# A minibinder against a DUF3303 domain protein

## The starting design

The target is a DUF3303 domain-containing protein from Acidimicrobiales, and the binder is a helical miniprotein of 69 residues.

Target sequence: MRRPSHAKTGGFIMIVCTTWKARPLSPEQTNRMMEVWAKTEAREAEDPSSERLCWYIAADGGSGITISRFDGSDAAVAAGLEISLALSEFIELESKIVLDMDAAMPAITAAIGYL

Starting binder sequence: SRLEEIKEEAVEEGMRVFPEDGEEFEETARRLFAPILGAPGMNEKRLREKIGFFFWMHARYVRAERAEQ

Here is the predicted structure of the unmutated complex.
């Protein structure tokens, strides 16, 4: 049949853990944030490779954590940067590439060899 | 459609939760979510997550507005 648009043909799956935290904003800045956010959502929807694994809000209501999986293509990385830059005025974002432990074990084992 | 029903339920809930800003909430929600509902790959789970984030942002807007008063 046709190939799914998020097929794993690139051979690399990237999992990204992002913490987001609200900056103190005026009402005008918050309105602009909502407008920019809607545009980033439309942009993200153009990339079917992404899958949100979890979304949590911190109990204090001012921050949260999102974990997403997508292919590691240059296009996916560039889209993530584009969105992050667009939102950075309003939301403090910190992202880390993470691996499950099974995927990490070869590198961990190899690194132990340097001791 | 099911996505439209979820959006309408969210609009009604927002107007109830933000009674002094209900008209503004409704206008903003409808404007911002129209393209989101049409996005490829949109589903109920993604939509509910985005609605939740929008409520969070709008609550922050209301608080910021009140602080300036």
């Amino acid at each position: 049949m046709r190939r799914p648009s998020h097929a794993k043909t690139g051979g690399f799956i990237m999992i990204v853990c992002t913490t987001w935290k609200a900056r103190p904003l005026s009402p005008e800045q918050t309105n602009r944030m909502m407008e920019v956010w809607a545009k980033t959502e439309a942009r993200e929807a153009e990339d079917p490779s992404s899958e949100r694994l979890c979304w949590y809000i911190a109990a204090d209501g001012g921050s949260g954590i999102t974990i997403s999986r997508f292919d590691g293509s240059d296009a996916a990385v560039a889209a993530g940067l584009e969105i992050s830059l667009a939102l950075s005025e309003f939301i403090e974002l910190e992202s880390k590439i993470v691996l499950d432990m099974d995927a990490a074990m070869p590198a961990i084992t190899a690194a132990i060899g340097y001791l | 459609s099911r996505l439209e029903e979820i959006k309408e339920e969210a609009v009604e809930e927002g107007m109830r939760v933000f009674p002094e800003d209900g008209e503004e909430f409704e206008e903003t929600a409808r404007r911002l979510f129209a393209p989101i509902l049409g996005a490829p790959g949109m589903n109920e789970k993604r939509l509910r997550e985005k609605i939740g984030f929008f409520f969070w942002m709008h609550a922050r807007y209301v608080r910021a507005e009140r602080a300036e008063q």

Every structure and every shift in binding described here is computed, not measured.

The binder's helix 3 supplies most of the interface. Its Phe53, Phe54, Trp56 and Met57 lie on a hydrophobic patch that includes the target's Trp20, Met34, Trp37 and Trp55, and its C-terminal end covers the target's Pro27. Helix 2 lies alongside, with Arg31 forming a salt bridge to the target's Glu35, and the loop joining these helices passes the target's Ala45. Each design below applies its swaps to the running best, which at first is the starting binder.

## The end of helix 3 and the connecting loop

The first swap is Tyr61→Ile, in helix 3, where the tyrosine rests against the target's Pro27, Thr30, Asn31 and Met34. The design ranks worse than the start. It yields no reliable placement on the target, so its contacts are unknown, but a short, branched side chain probably cannot cover the surface that the ring spans.

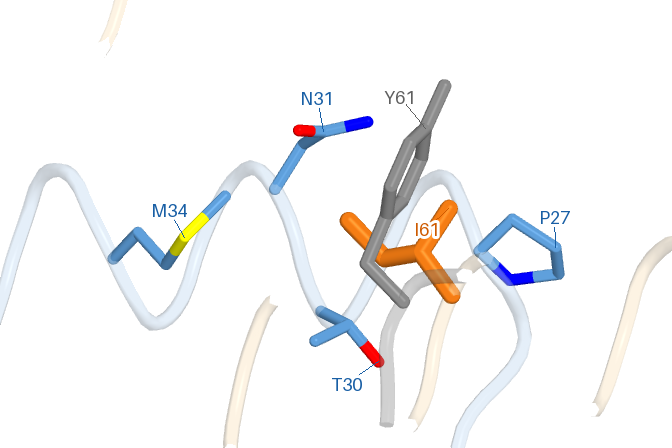
Tyr61→Ile, with the old side chain in gray, the new one in orange and the target's Pro27, Thr30, Asn31 and Met34 in blue. Here and below, any dashes link polar atoms that lie close in one sampled model; the discussion ignores those that don't recur across predictions.

Glu65→Lys reverses a charge one turn further on, where the glutamate leans on the target's Pro27. This design scores about level with the start, which remains the running best. Lys65 keeps the contact, and the binder's Pro40 now meets the target's Glu46. Charge seems to matter little at position 65.

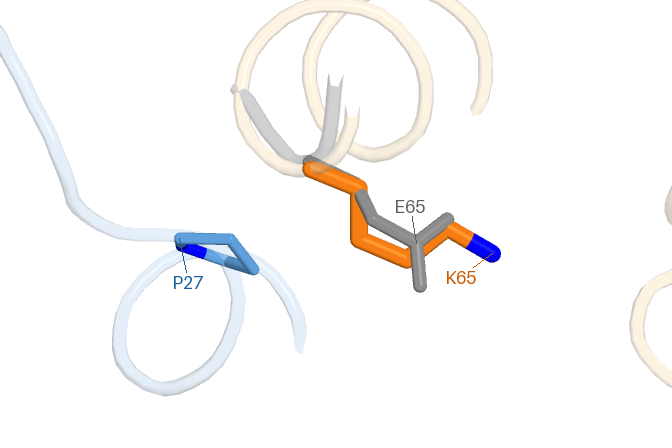
Glu65→Lys beside the target's Pro27.

Gly41→Arg adds a side chain at a loop position with no lasting target contact. The design ranks better and becomes the running best. Arg41 hydrogen-bonds to the backbone of the target's Asp47 and Ser50 and lies against Asp47 and Pro48. The binder's Arg46 and Lys50 gain salt bridges to the target's Glu44, while its Ile36 trades the target's Trp37 for Ala42. Arginine probably helps by carrying hydrogen-bond donors to a target loop that glycine cannot reach.

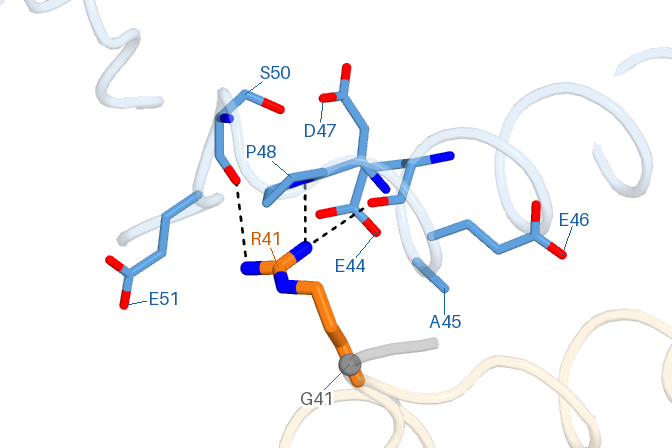
Gly41→Arg with the target's Glu44, Asp47, Pro48, Ser50 and Glu51.

## The faces of helices 2 and 3

The next design combines Leu32→Phe and Phe53→Met. Leu32, in helix 2, sits against the target's Met34, Glu35 and Ala38, and Phe53 sits among the target's Trp20, Trp37 and Trp55. The pair scores far below the running best, and no trustworthy bound arrangement emerges. Crowding at position 32 and lost aromatic packing at 53 are both plausible, but this design cannot separate them.

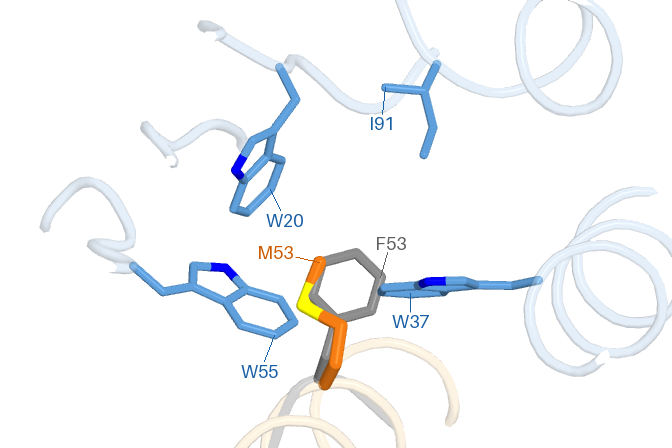
Phe53→Met among the target's Trp20, Trp37, Trp55 and Ile91.

Lys45→Arg comes with a repeat of Glu65→Lys. Lys45, early in helix 3, only grazes the target's Arg52 and Leu53, while Glu65 touches the target's Pro27. The result ranks far better, and both swaps are carried forward. Arg45 brushes the target's Glu51 and Arg52, Lys65 stays on the proline, and the binder's Arg41 gains a backbone-to-backbone hydrogen bond with the target's Ala45. Since Glu65→Lys alone made little difference, Arg45 is the likelier cause, though its light contacts do not explain so large a gain.

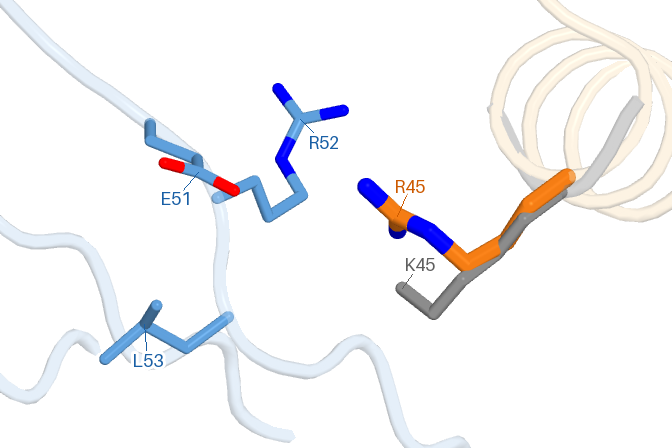
Lys45→Arg near the target's Glu51, Arg52 and Leu53.

Arg60→Ala shortens a helix 3 side chain that lies on the target's Ala22. The design scores below the running best. Ala60 loses that contact and only skims the target's Thr30, suggesting that arginine's length is needed to reach the target's strand.

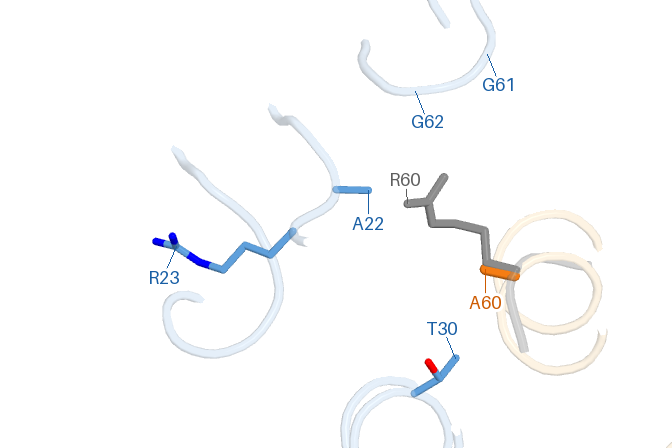
Arg60→Ala with the target's Ala22, Arg23 and Thr30.

Ile36→Arg is paired with Phe53→Met. Ile36, in helix 2, fits against the target's Ala38, Glu41 and Ala42, and Phe53 occupies the target's tryptophan cluster. Together they rank far worse. Arg36 hardly reaches the target's Glu41 and Ala42, whereas Met53 still meets the tryptophans. The binder's Glu49 gains a salt bridge to the target's Arg52, but Phe54 leaves the target's Trp37 and the loop loses contacts with the target's Ala45. Looser packing may be responsible, with each swap's share unknown.

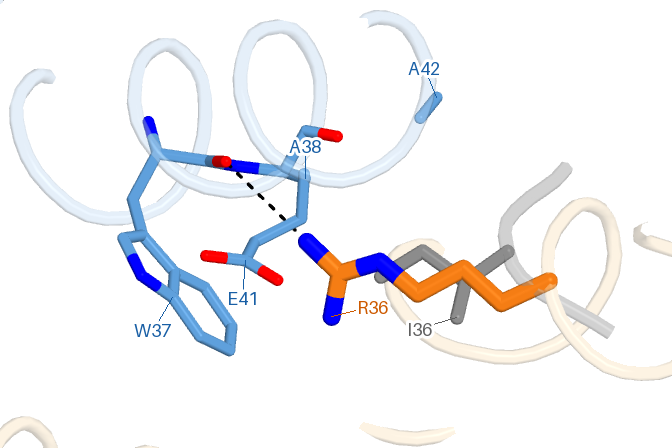
Ile36→Arg against the target's Trp37, Ala38, Glu41 and Ala42.

## The loop and helix 2

Pro40→Lys changes a loop residue that touches the target's Glu46. The design scores above the running best and replaces it. Lys40 keeps that contact and adds a hydrogen bond to the same glutamate involving the backbone. The binder's Ala39 also reaches the target's Glu46, and its Arg46 meets the target's Ala45. Unlike proline, lysine has a backbone NH and a less constrained backbone, which may let the loop settle closer.

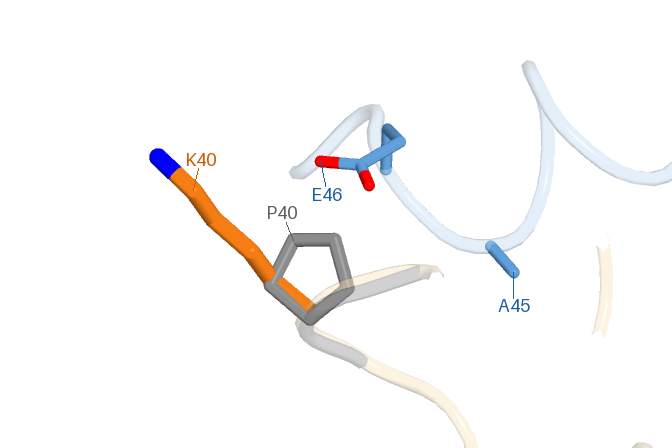
Pro40→Lys beside the target's Ala45 and Glu46.

Leu32→Arg and Lys40→Arg follow together, replacing the leucine on the target's Met34, Glu35 and Ala38 and the lysine on its Glu46. This design ranks far worse. Arg32 keeps the leucine's neighbours and hydrogen-bonds to the backbone of the target's Asn31 and Met34. Arg40, however, leaves the glutamate and only grazes the target's Ala45 and Pro48, and the binder's Phe33 comes off the target's Trp37. The new hydrogen bonds apparently fail to offset the losses, and either swap could be at fault.

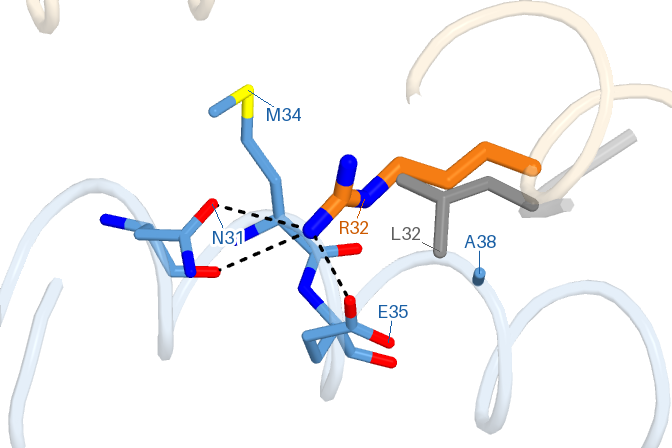
Leu32→Arg with the target's Asn31, Met34, Glu35 and Ala38.

## Along helix 3

His58→Phe alters a residue that only brushes the target's Met34. The ranking hardly moves, and the swap is not kept. Phe58 does settle against that methionine, but the binder's Arg41 loses touch with the target's Glu46. Extra hydrophobic contact at this edge seems to add little.

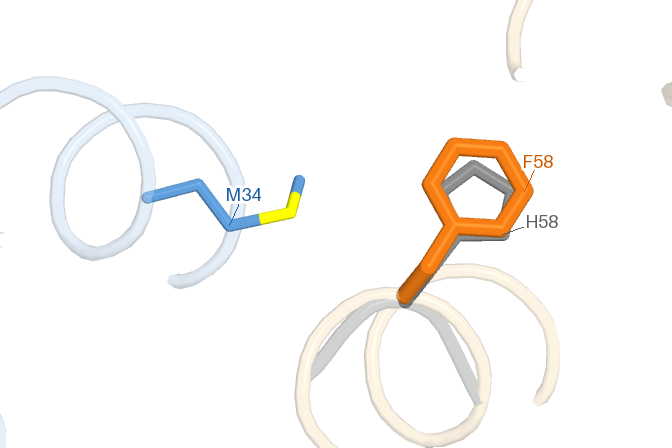
His58→Phe next to the target's Met34.

Lys50→Tyr replaces a lysine that lies on the target's Trp37 and forms salt bridges with its Glu41 and Glu44, close to the like charge of its Arg52. The design ranks worse. Tyr50 touches the target's Ala38 and Glu41 without the salt bridges, and helix 2 loses contacts with the target's Trp37 and Ala42. Pairing with the glutamates probably outweighs any repulsion from the nearby arginine.

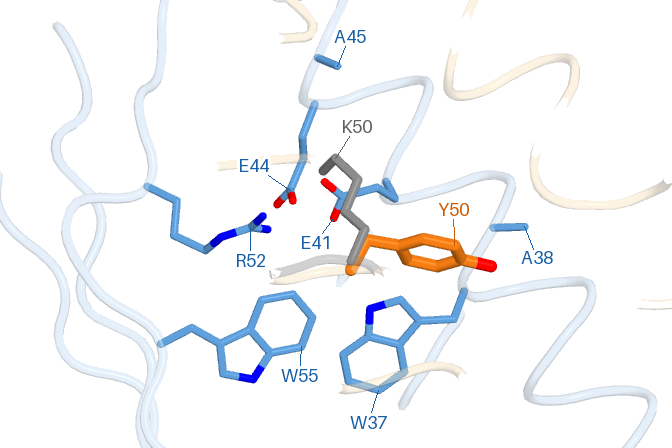
Lys50→Tyr among the target's Trp37, Ala38, Glu41, Glu44 and Arg52.

Glu68→Met sits at the tip of helix 3, where the glutamate touches the target's Pro27. It scores about the same, so the running best stands. Met68 makes the same contact, which suggests that this peripheral position is indifferent to charge.

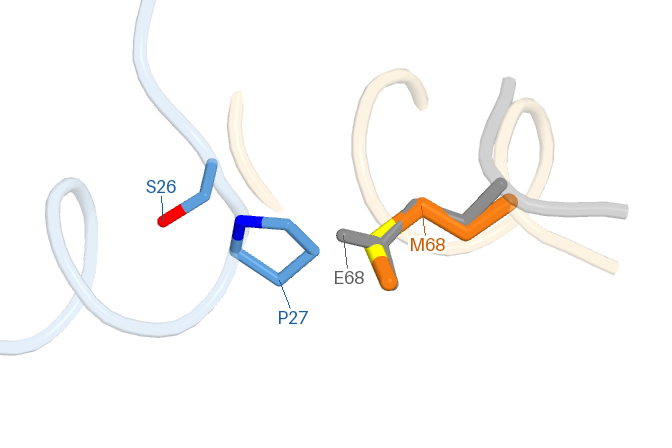
Glu68→Met by the target's Ser26 and Pro27.

Glu49→Phe puts a ring where the glutamate rests on the target's Trp55. The design scores far below the running best. Phe49 contacts the target's Arg52 and Trp55, and the binder's Arg46 gains hydrogen bonds to the target's backbone, while Ala39 and Trp56 lose the target's Glu46 and Gly62, respectively. The contacts do not account for so large a drop. One possibility is the missing negative charge near the target's Arg52, with which Glu49 pairs in some models.

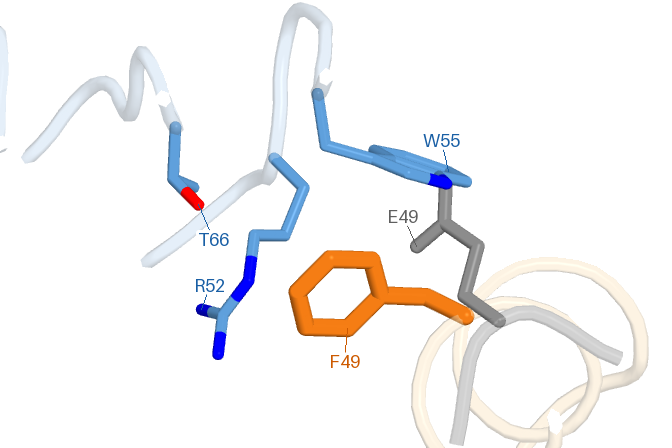
Glu49→Phe with the target's Arg52, Trp55 and Thr66.

## Helix 2 beside the target's Glu35

Leu32→Lys changes only the leucine that meets the target's Met34, Glu35 and Ala38. It ranks far worse, and the binder cannot be placed with confidence. Every design that replaces Leu32 has fallen sharply, and this one isolates the position. The site probably favors a medium-sized aliphatic side chain despite the neighbouring acid.

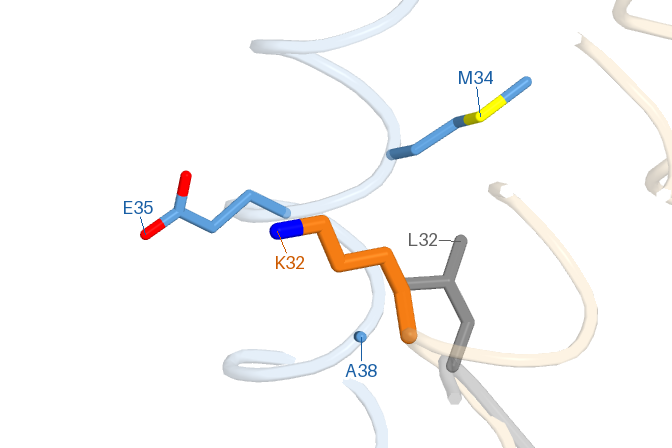
Leu32→Lys against the target's Met34, Glu35 and Ala38.

Next door, Arg31→Asn replaces the salt-bridge partner of the target's Glu35. The result scores far below the running best. Asn31 holds no stable contact, and the binder's Arg45 and Arg46 lose contacts with the target's Arg52 and Ala45. Asparagine is short and neutral, so the lost charge pair is the likely cause.

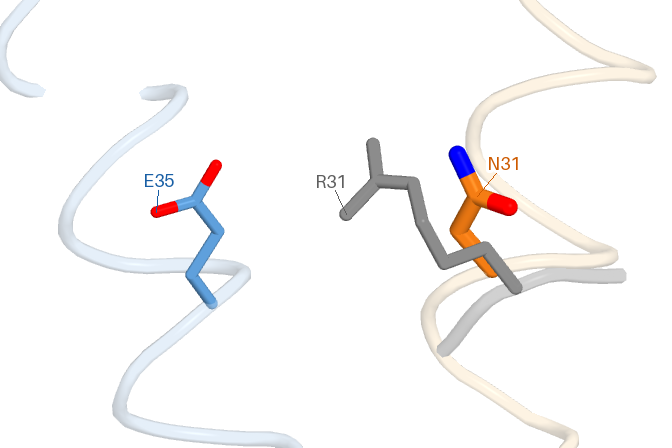
Arg31→Asn opposite the target's Glu35.

## Helix 3 around the target's tryptophans

Arg46→Lys is combined with Met57→Gln. Arg46 pairs with the target's Glu44 and Glu51 and touches its Ala45, while Met57 nestles among the target's Met33, Met34 and Trp37. The design ranks far worse. Lys46 keeps the salt bridges but not the alanine contact, Gln57 keeps the methionine's neighbours, and the binder's Arg60 leaves the target's Ala22. A polar amide in a hydrophobic site could be costly, although neither swap is tested alone.

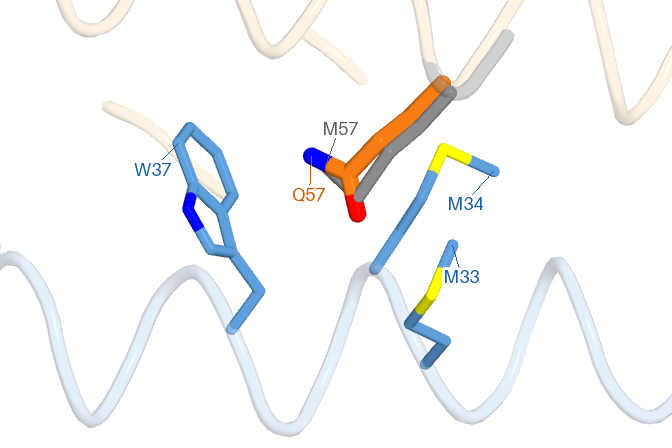
Met57→Gln among the target's Met33, Met34 and Trp37.

Phe53→Met now appears by itself, replacing the ring among the target's Trp20, Trp37 and Trp55. It scores below the running best. Met53 touches the same tryptophans, so the difference probably lies in how well a flat, rigid ring fits them. The steeper falls of the earlier pairs suggest that Leu32→Phe and Ile36→Arg did harm of their own, though the backgrounds differ.

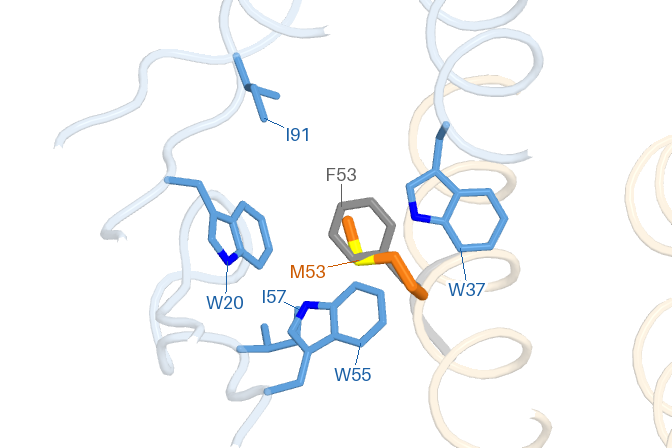
Phe53→Met with the target's Trp20, Trp37, Trp55, Ile57 and Ile91.

Glu49→Asp keeps the charge but shortens the side chain lying on the target's Trp55. This design ranks worse. Asp49 still touches the tryptophan, but the binder's Arg45 loses its hydrogen bond to the backbone of the target's Arg52, and Arg46 leaves the target's Ala45. Charge alone appears insufficient, and glutamate's reach may matter too.

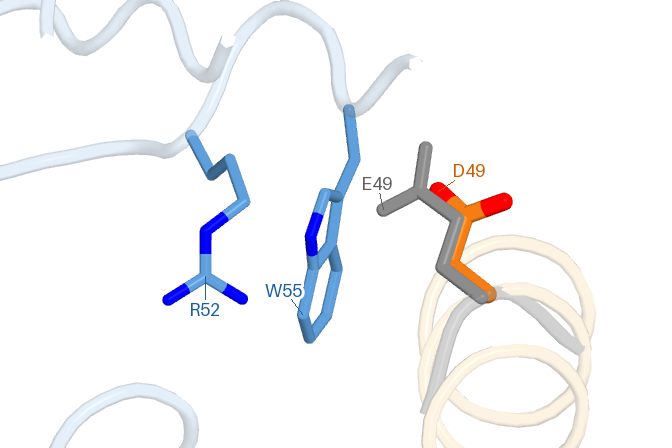
Glu49→Asp near the target's Arg52 and Trp55.

Glu49→Trp and Ala64→Phe enlarge residues that touch the target's Trp55 and Pro27, respectively. The pair scores below the running best. Trp49 spreads over the target's Arg52, Leu53, Cys54 and Trp55, and Phe64 covers the target's Leu25 and Pro27. The binder's Arg60 gains a hydrogen bond, while its Arg45, Arg46 and Trp56 lose contacts. Removing Glu49 fits the other declines at that position, but the effect of Phe64 cannot be separated.

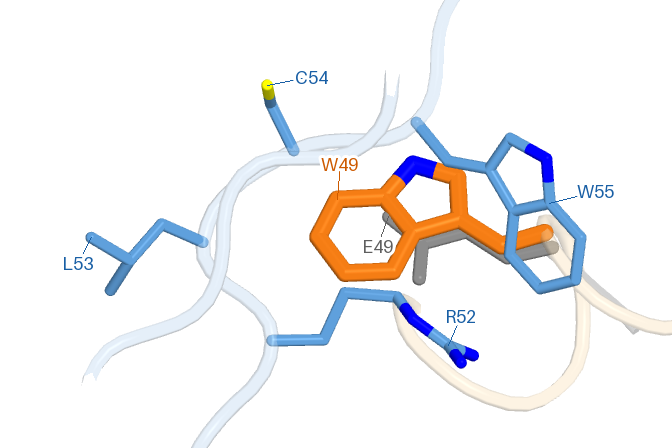
Glu49→Trp along the target's Arg52, Leu53, Cys54 and Trp55.

## The whole interface

The best design overall carries Pro40→Lys, Gly41→Arg, Lys45→Arg and Glu65→Lys. It ranks far better than the start, and its interface is predicted with confidence.

Final binder sequence: SRLEEIKEEAVEEGMRVFPEDGEEFEETARRLFAPILGAKRMNERRLREKIGFFFWMHARYVRAKRAEQ

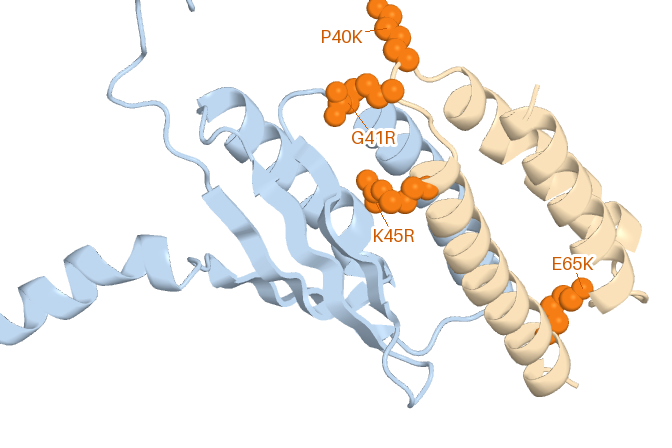
The final complex, with the target in pale blue, the binder in pale orange and the side chains that differ from the start as orange spheres.

The predictions favor a binder with a closely fitted hydrophobic centre: Phe53 in the target's tryptophan cluster, Leu32 against the target's Met34 and Ala38, and Tyr61 spanning the target's Pro27 to Met34. The binder's Ile36 and Met57 also seem best left nonpolar, though that evidence comes from paired swaps. Its Phe33, Phe54 and Trp56 complete the modelled patch but are untested.

Around that centre, the predictions favor long, positive side chains facing the target's acids. In the final model, the binder's Arg31 pairs with the target's Glu35, Lys50 with the target's Glu41 and Glu44, and Arg41, Arg45 and Arg46 with the target's Glu51. The binder also does better with lysine than proline at 40, with glutamate at 49 and with arginine at 60, while positions 58, 65 and 68 tolerate the swaps tried. The changes to avoid are putting charge or polarity into the hydrophobic centre, shortening side chains that reach the target, and trading Glu49 or Lys50 for an aromatic ring, even where the ring touches more of the target.